# Reading a nanobody's interface with YoeB

A tyrosine flanked by an arginine and a lysine stands out in a loop of the target, the putative mRNA interferase YoeB from the Bacteroidota/Chlorobiota group. The binder is a nanobody, and numbering runs sequentially along each chain. All structures and binding changes here are computed, not measured.

Target: MRLVRLDPDAVRDLAWWKGRHPQSVHKVVDLIDSIQHRPFDGPGNPEPLIGQLKGLWSRRIDDTHWLVYDVTADGIRVLACRYKLDEG

Starting nanobody: QVQLVESGGGPVEAGGSLRLSCAASGRTDDLYYMAWFRQAPGKEREFLSVLSRLVTTASIADSVKGRFTMSRDPAKITVYLQMNGLKPEDTAVYYCAAASSLSGPYESLPSAYDDWGQGTQVTVSS

Folding the sequences together gives this model.
């Protein structure tokens, strides 16, 4: 079982979800569980990121928010779970 | 919205150094990208560097790589541009820009950034 670590930004994002849209916390937890078992496949349309975020991956939480994570030798690092892609 | 204030510009002799600062205030909790641009008289705005909140290593434009470096304070609301080996061609207004998200190919485009500072003048004498 891969170890999962949440960065301070990701912890802050979860608190935001809990306060604003608590049912989305279940979605975030389900995505993290999926990543832990299958880091590059599964729900949320896993995509590798490019540019400044090259080497990181995303999973879609909803129409406007993404979970950003890194797969390392030590496990899974969740960097954000309120990240927004530029959709204009 | 995010308010950006640049400082540290001014006159400098060729070969000299300056350190620019850009402090962000306002709604900074989803401030994921901060960048430096410059604009010389009669020229288009030129991308210099960008740093995502999620990573620690800035991307630097090839034209200034080796002379300019970008860094950030621990609270991630102030960014710096260290400029060394300054040349008369570096004379420009230097702008700080910010965005809540970017796609990788668009990191160097001014139109991708939501918020801009007023700019700080750097004048390099020969």
């Amino acid at each position: 079982m891969r170890l999962v670590r949440l960065d301070p930004d990701a912890v802050r994002d979860l608190a935001w979800w809990k306060g604003r849209h608590p049912q989305s916390v279940h979605k975030v937890v389900d995505l993290i569980d999926s990543i832990q078992h299958r880091p590059f496949d599964g729900p949320g349309n896993p995509e590798p990121l490019i540019g400044q975020l090259k080497g990181l991956w995303s999973r879609r939480i909803d129409d406007t928010h993404w979970l950003v994570y890194d797969v390392t030798a030590d496990g899974i690092r969740v960097l954000a779970c309120r990240y927004k892609l530029d959709e204009g | 919205q995010v308010q950006l204030v640049e400082s540290g510009g001014g006159p400098v002799e060729a070969g000299g150094s300056l350190r620019l600062s850009c402090a962000a205030s306002g709604r900074t909790d989803d401030l994921y990208y901060m960048a430096w641009f410059r604009q010389a008289p009669g020229k288009e705005r030129e991308f210099l560097s960008v740093l995502s909140r999620l990573v620690t290593t800035a991307s630097i434009a090839d034209s200034v790589k080796g002379r300019f470096t970008m860094s950030r304070d621990p609270a991630k609301i102030t960014v710096y541009l260290q400029m060394n080996g300054l040349k008369p061609e570096d004379t420009a207004v230097y702008y700080c820009a910010a965005a809540s998200s970017l796609s990788g190919p668009y990191e160097s485009l001014p139109s991708a950034y939501d918020d801009w500072g007023q700019g700080t003048q750097v004048t390099v004498s020969s």

The starting design is the initial running best. Binder L54 lies among target L53, V68, L79, A80 and Y83, while binder R53 forms a salt bridge with target D9. CDR2 also hydrogen-bonds to target Q52.

## Round 1: S101Y/G104P/E107D

Q: Does S101Y/G104P/E107D, all in CDR3, sacrifice predicted binding strength?

A: Yes, a great deal. Binder Y101 reaches target D86 and E87, but the shorter D107 gives up the hydrogen bond to target Q52's backbone. Binder D30 also loses its salt bridge to target K84. No single replacement can be blamed.

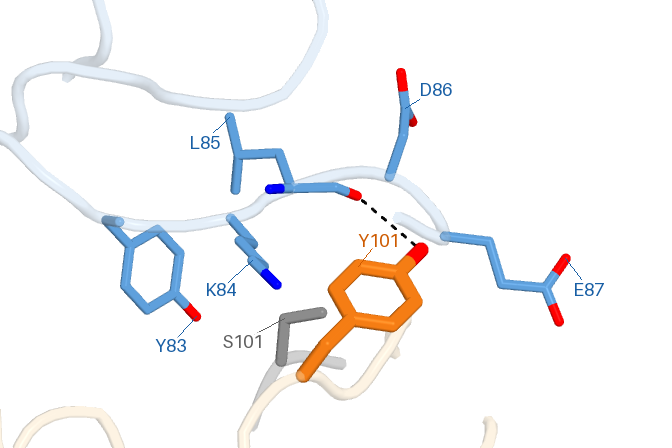
S101Y beside target K84 to E87, with the old side chain gray, the new one orange and target residues blue. Dashes in these pictures mark polar contacts in a single prediction; the text counts only contacts that most of the models share.

## Round 2: Y32W

Q: What happens to predicted binding if we go with Y32W in CDR1?

A: It gets weaker, so Y32 stays. The larger ring still meets target Y83 and adds A80, which leaves the decline unexplained.

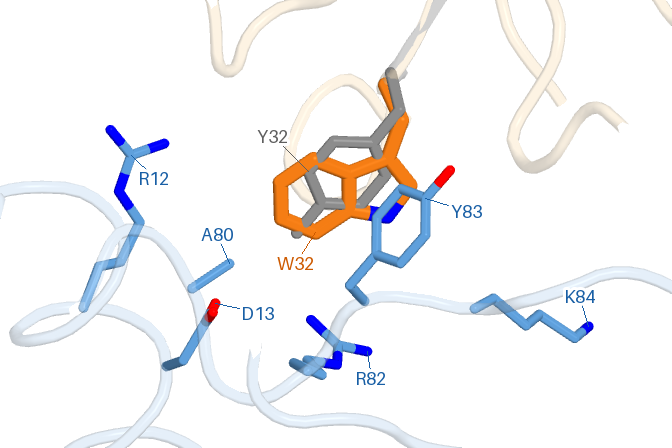
Y32W near target A80, R82 and Y83.

## Round 3: Y32W/S52N/T57S/G104P

Q: Would you expect Y32W/S52N/T57S/G104P to loosen this binder's hold on the target?

A: No, the modelled hold tightens, making this the running best. Binder W32 lies against target A80, R82 and Y83. In CDR2, N52 keeps the backbone hydrogen bond to target Q52, touches L53 and adds a hydrogen bond to Y83. Binder S57 drifts from target Q52, and P104 meets target I50. Since Y32W alone hurts, its partners seem to matter.

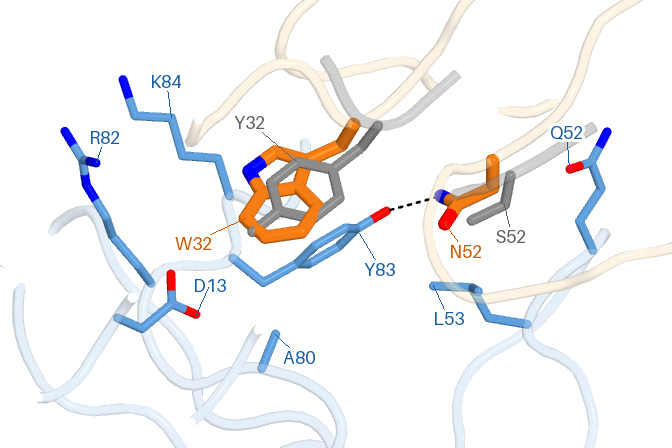
Y32W and S52N among target Q52, L53, A80, R82 and Y83.

## Round 4: W32Y/N52M/R53D

Q: Does W32Y/N52M/R53D cost predicted binding strength?

A: Yes, severely, and no reliable complex emerges. Methionine cannot reproduce binder N52's side-chain hydrogen bonding, and aspartate at 53 would face the equally negative target D9. Either could contribute, as could the smaller ring at 32.

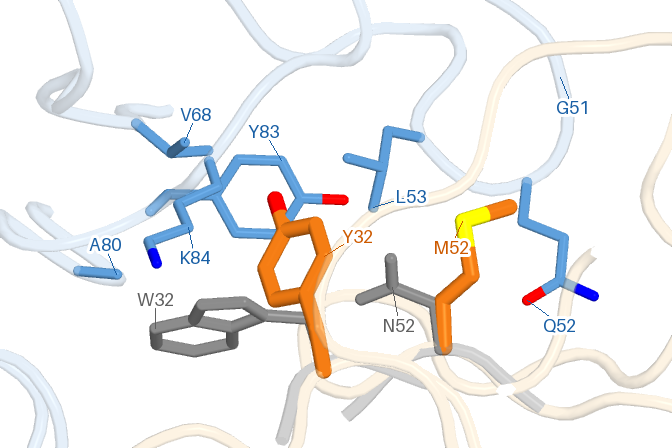
W32Y and N52M laid onto the earlier pose, near target Q52, L53 and Y83.

## Round 5: W32Y/Y33D/V50I/S57Y

Q: How does predicted binding respond to W32Y/Y33D/V50I/S57Y?

A: It weakens sharply, with the binder's placement uncertain. Binder Y33's hydrogen bond to target Y83 may be lost, and larger residues at 50 and 57 might crowd target Q52.

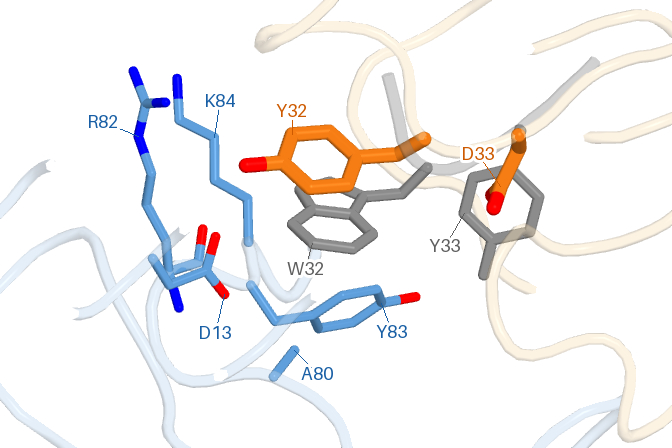
W32Y and Y33D laid onto the earlier pose, near target R82 and Y83.

## Round 6: S101Y

Q: Would you expect S101Y alone to loosen the hold?

A: No, the computed hold is about the same, and S101 stays. Serine touches target K84, whereas tyrosine stretches along K84, L85, D86 and E87. Wider coverage brings no clear gain by itself.

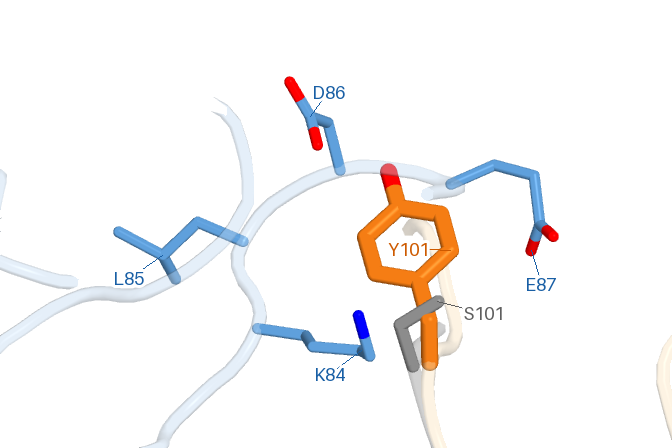
S101Y along target K84 to E87.

## Round 7: S101N

Q: Does S101N sacrifice predicted strength?

A: Yes, it does. Asparagine touches only target K84, just as serine does, so the contacts offer no reason.

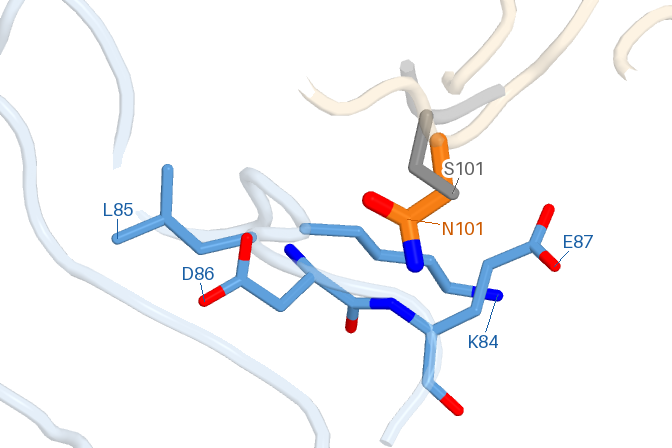
S101N beside target K84 and L85.

## Round 8: V50T/L54W/S103N

Q: What happens to predicted binding with V50T/L54W/S103N?

A: It gets much weaker, and the pose is unreliable. In the running best, binder L54 nestles among target V68, L79, A80 and Y83. Tryptophan may be too bulky there, though the other replacements cloud the cause.

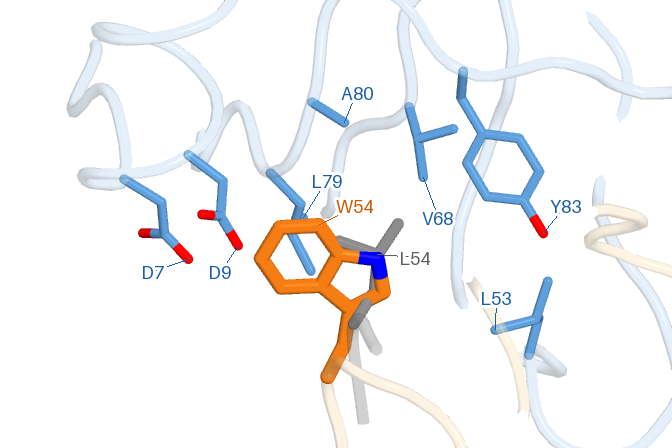
L54W near target V68, L79, A80 and Y83.

## Round 9: L54I

Q: Would you expect L54I to loosen the hold?

A: Yes, the modelled hold loosens greatly, leaving no trustworthy pose. Isoleucine matches leucine in size and oiliness but branches closer to the backbone. The hydrophobic patch around target V68 and L79 therefore appears to select for shape.

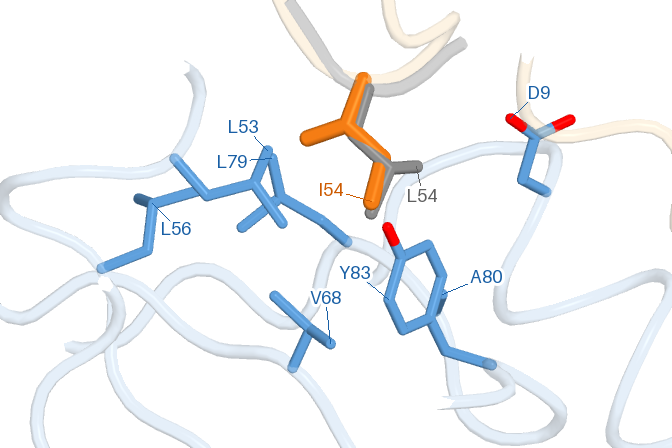
L54I near target V68, L79, A80 and Y83.

## Round 10: L31I/S101Y/P105R

Q: Does L31I/S101Y/P105R sacrifice predicted strength?

A: No, strength improves, and this becomes the running best. Binder Y101 again spans target K84 to E87, while positions 31 and 105 make no lasting contact before or after. S101Y alone is neutral, so one or both partners may help indirectly, perhaps through loop shape.

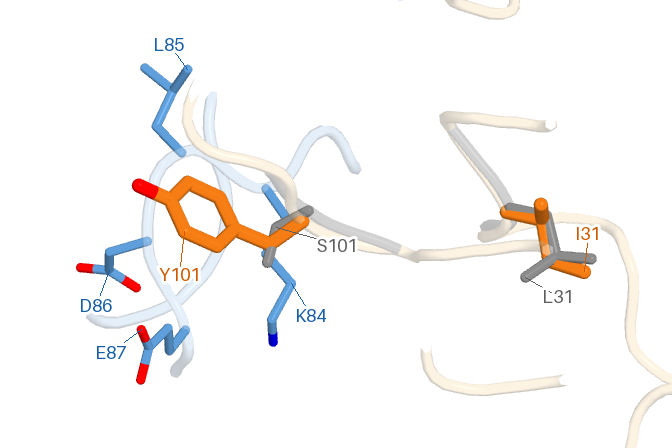
S101Y and L31I, with target K84 to E87.

## Round 11: L109R

Q: What does L109R do to predicted binding?

A: Nothing really, so L109 stays. Neither side chain at this CDR3 position holds a contact with the target.

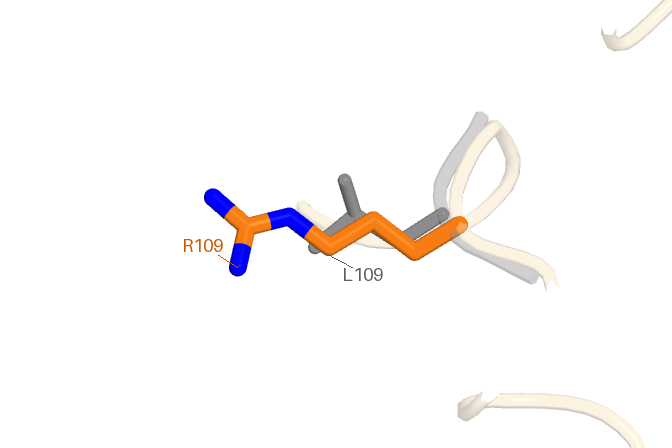
L109R, with no target residue close enough to draw.

## Round 12: D30E/S57N/S100Y

Q: Would you expect D30E/S57N/S100Y to loosen the hold?

A: No, the computed hold is roughly unchanged, and none is kept. The longer binder E30 gains a salt bridge to target R82, while positions 57 and 100 still only graze target Q52 and K84, respectively. An exposed ion pair may add little because water competes for both charges.

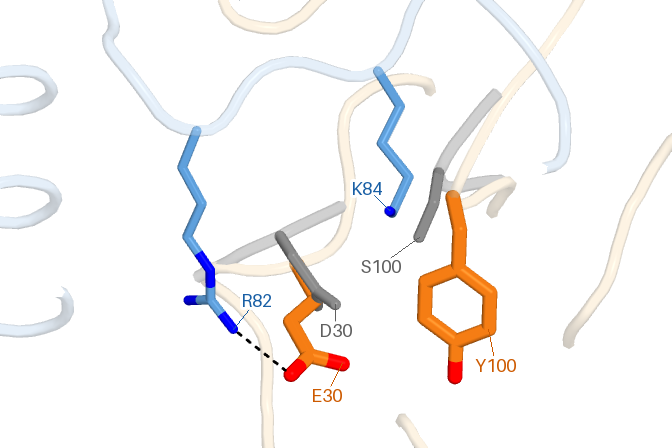
D30E and S100Y near target R82 and K84.

## Round 13: Y33W

Q: Does Y33W in CDR1 give up predicted strength?

A: No, strength improves, giving a new running best. Binder position 33 trades its hydrogen bond to target Y83 for packing against Q52, even as binder N52 and P104 lose some packing. The broader ring plausibly fills this space better, and N52 still hydrogen-bonds to target Y83.

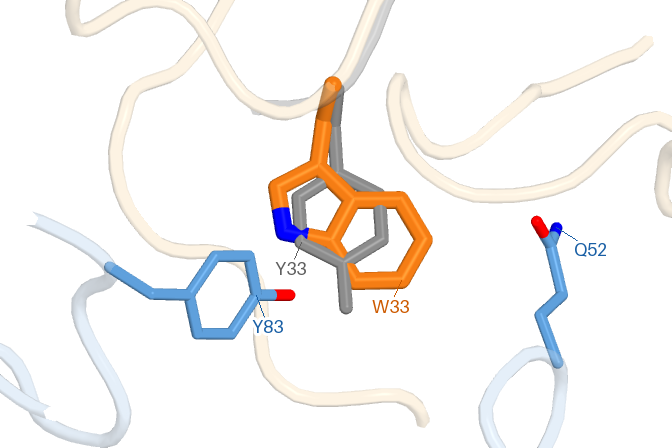
Y33W beside target Q52 and Y83.

## Round 14: W32M/R53D/A58T

Q: What happens to predicted binding if we go with W32M/R53D/A58T?

A: It drops steeply, with no dependable complex. Methionine lacks the ring that binder W32 sets against target A80, R82 and Y83, and cannot copy its hydrogen bond to R82's backbone. R53D again reverses the charge facing target D9, making it a recurring suspect that is never tested alone.

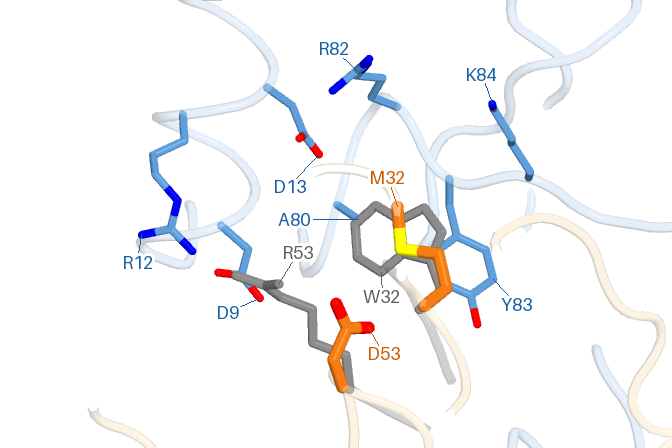
W32M and R53D near target D9, R12, R82 and Y83.

## Round 15: W32Y/N52S/L54F/Y101R

Q: Would you expect W32Y/N52S/L54F/Y101R to loosen the hold?

A: Yes, the modelled hold loosens, and the pose shifts. Binder S52 lacks the hydrogen bond to target Y83, and F54 reaches target L53 and L56 but leaves V68 and A80. Binder R101 gains a salt bridge to target D13, yet sits near the positive R12 and R82, which may offset it.

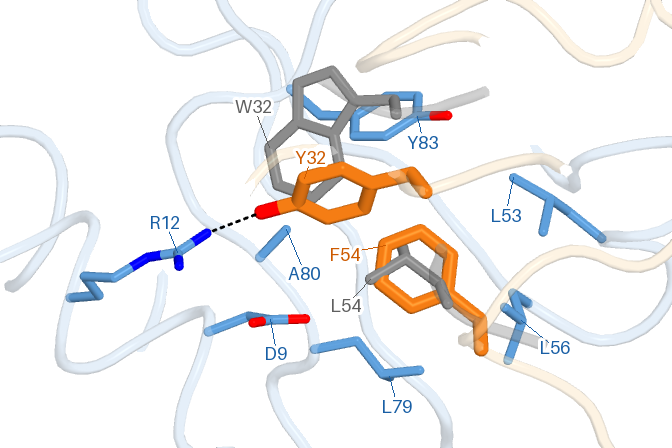
L54F and W32Y near target D9, R12, L56, L79 and Y83.

## Round 16: L51V/N52L/Y101T

Q: Does L51V/N52L/Y101T sacrifice predicted strength?

A: Yes, heavily, and the binding geometry is in doubt. Leucine removes binder N52's polar amide beside target Y83, and threonine is too short to cover target K84 to E87 as Y101 does. Their separate effects are unknown.

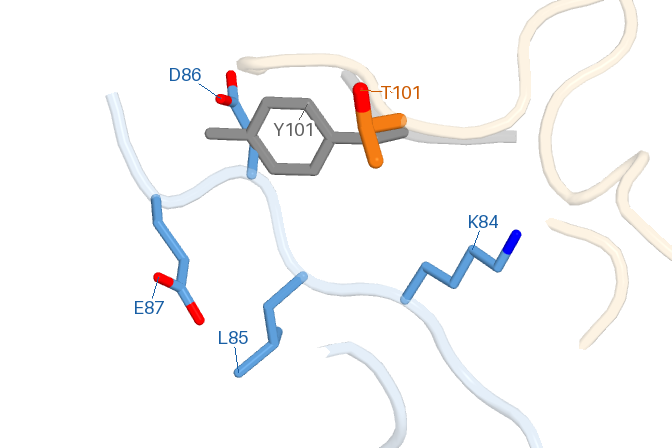
Y101T beside target K84 to E87.

## Round 17: V50T

Q: How does predicted binding fare with V50T?

A: It is roughly unchanged, so V50 stays. This CDR2 residue keeps its backbone hydrogen bond to target Q52, which a similarly shaped side chain would be unlikely to disturb. That tolerance casts more suspicion on L54W or S103N in round 8.

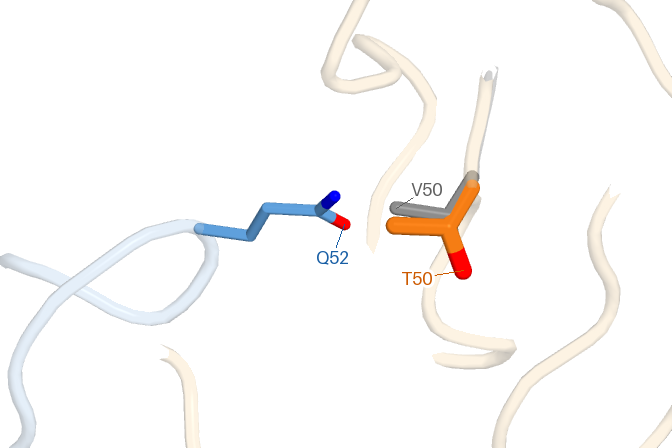
V50T beside target Q52.

## Round 18: L54F/S100Q/Y101N

Q: Would you expect L54F/S100Q/Y101N to loosen the hold?

A: Yes, the computed hold loosens greatly. Binder F54 keeps leucine's neighbours and adds target L53 and L56, though touching more need not mean fitting better. Binder Q100 meets target K84, but N101 withdraws from target L85, D86 and E87. Asparagine at 101 also hurts in round 7, so F54 may not be solely responsible.

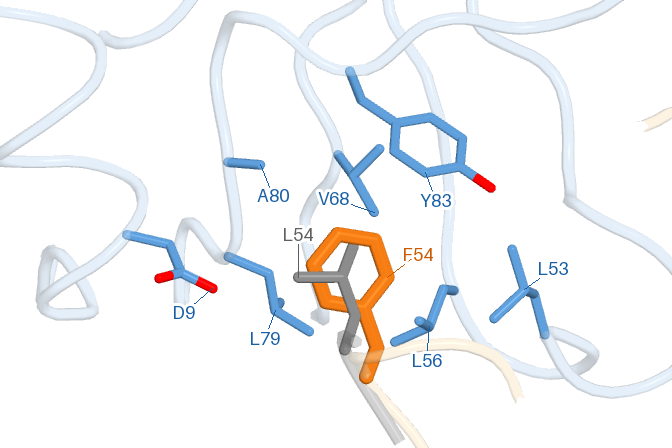
L54F among target L53, L56, V68, L79, A80 and Y83.

## Round 19: L54F/A99L/Y101P

Q: Does L54F/A99L/Y101P sacrifice predicted strength?

A: Yes, by a wide margin, and no convincing pose forms. Phenylalanine may strain the fit at binder position 54, while proline removes the ring lying along target K84 to E87 and could bend CDR3.

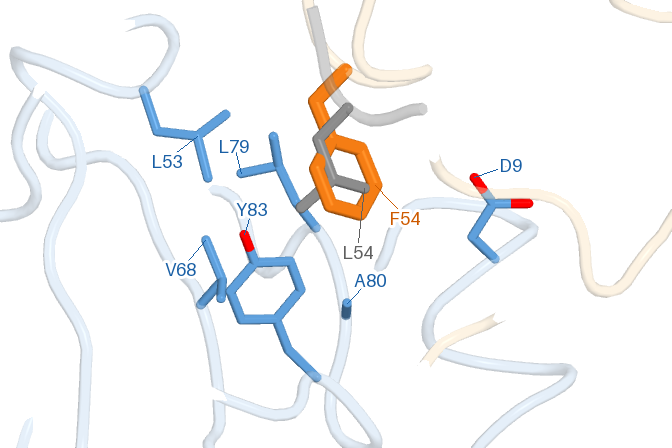
L54F near target V68, L79, A80 and Y83.

## What this target wants

The overall best is the round 13 design, carrying L31I/Y32W/Y33W/S52N/T57S/S101Y/G104P/P105R. Its interface is confidently modelled, and its predicted binding is far better than the start's.

Final nanobody: QVQLVESGGGPVEAGGSLRLSCAASGRTDDIWWMAWFRQAPGKEREFLSVLNRLVTSASIADSVKGRFTMSRDPAKITVYLQMNGLKPEDTAVYYCAAASYLSPRYESLPSAYDDWGQGTQVTVSS

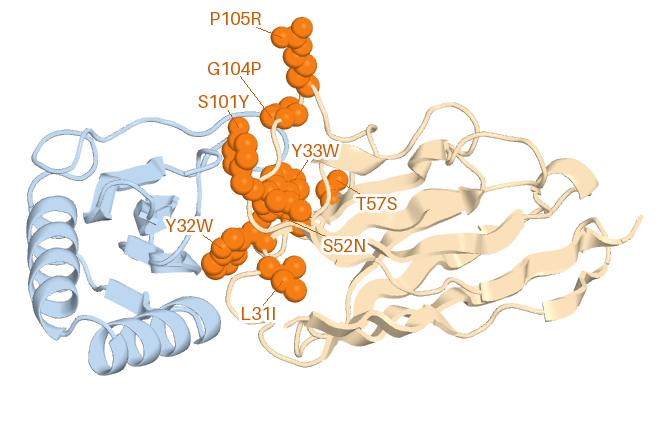
The final complex, with the target pale blue, the binder pale orange and changed side chains as orange spheres.

The predictions favor leucine at binder position 54, against target V68, L79, A80 and Y83. Even isoleucine fares badly there. They also favor tryptophan at 33 against target Q52, alongside CDR2's hydrogen bonds to that residue.

Other preferences rest on combinations. Binder W32 and N52 flank target Y83, offering a broad ring and a polar amide, although W32 hurts when introduced alone. Binder Y101 covers target K84 to E87, with a gain appearing only in the company of I31 and R105. The best model also pairs binder R53 and framework K76 with target D9, and binder D29 with target R12.

The predictions argue against asparagine at 101 and, less directly, against aromatic rings at 54, an acid at 53 and nonpolar side chains at 52. Extra contacts alone are a poor guide to predicted strength at this site.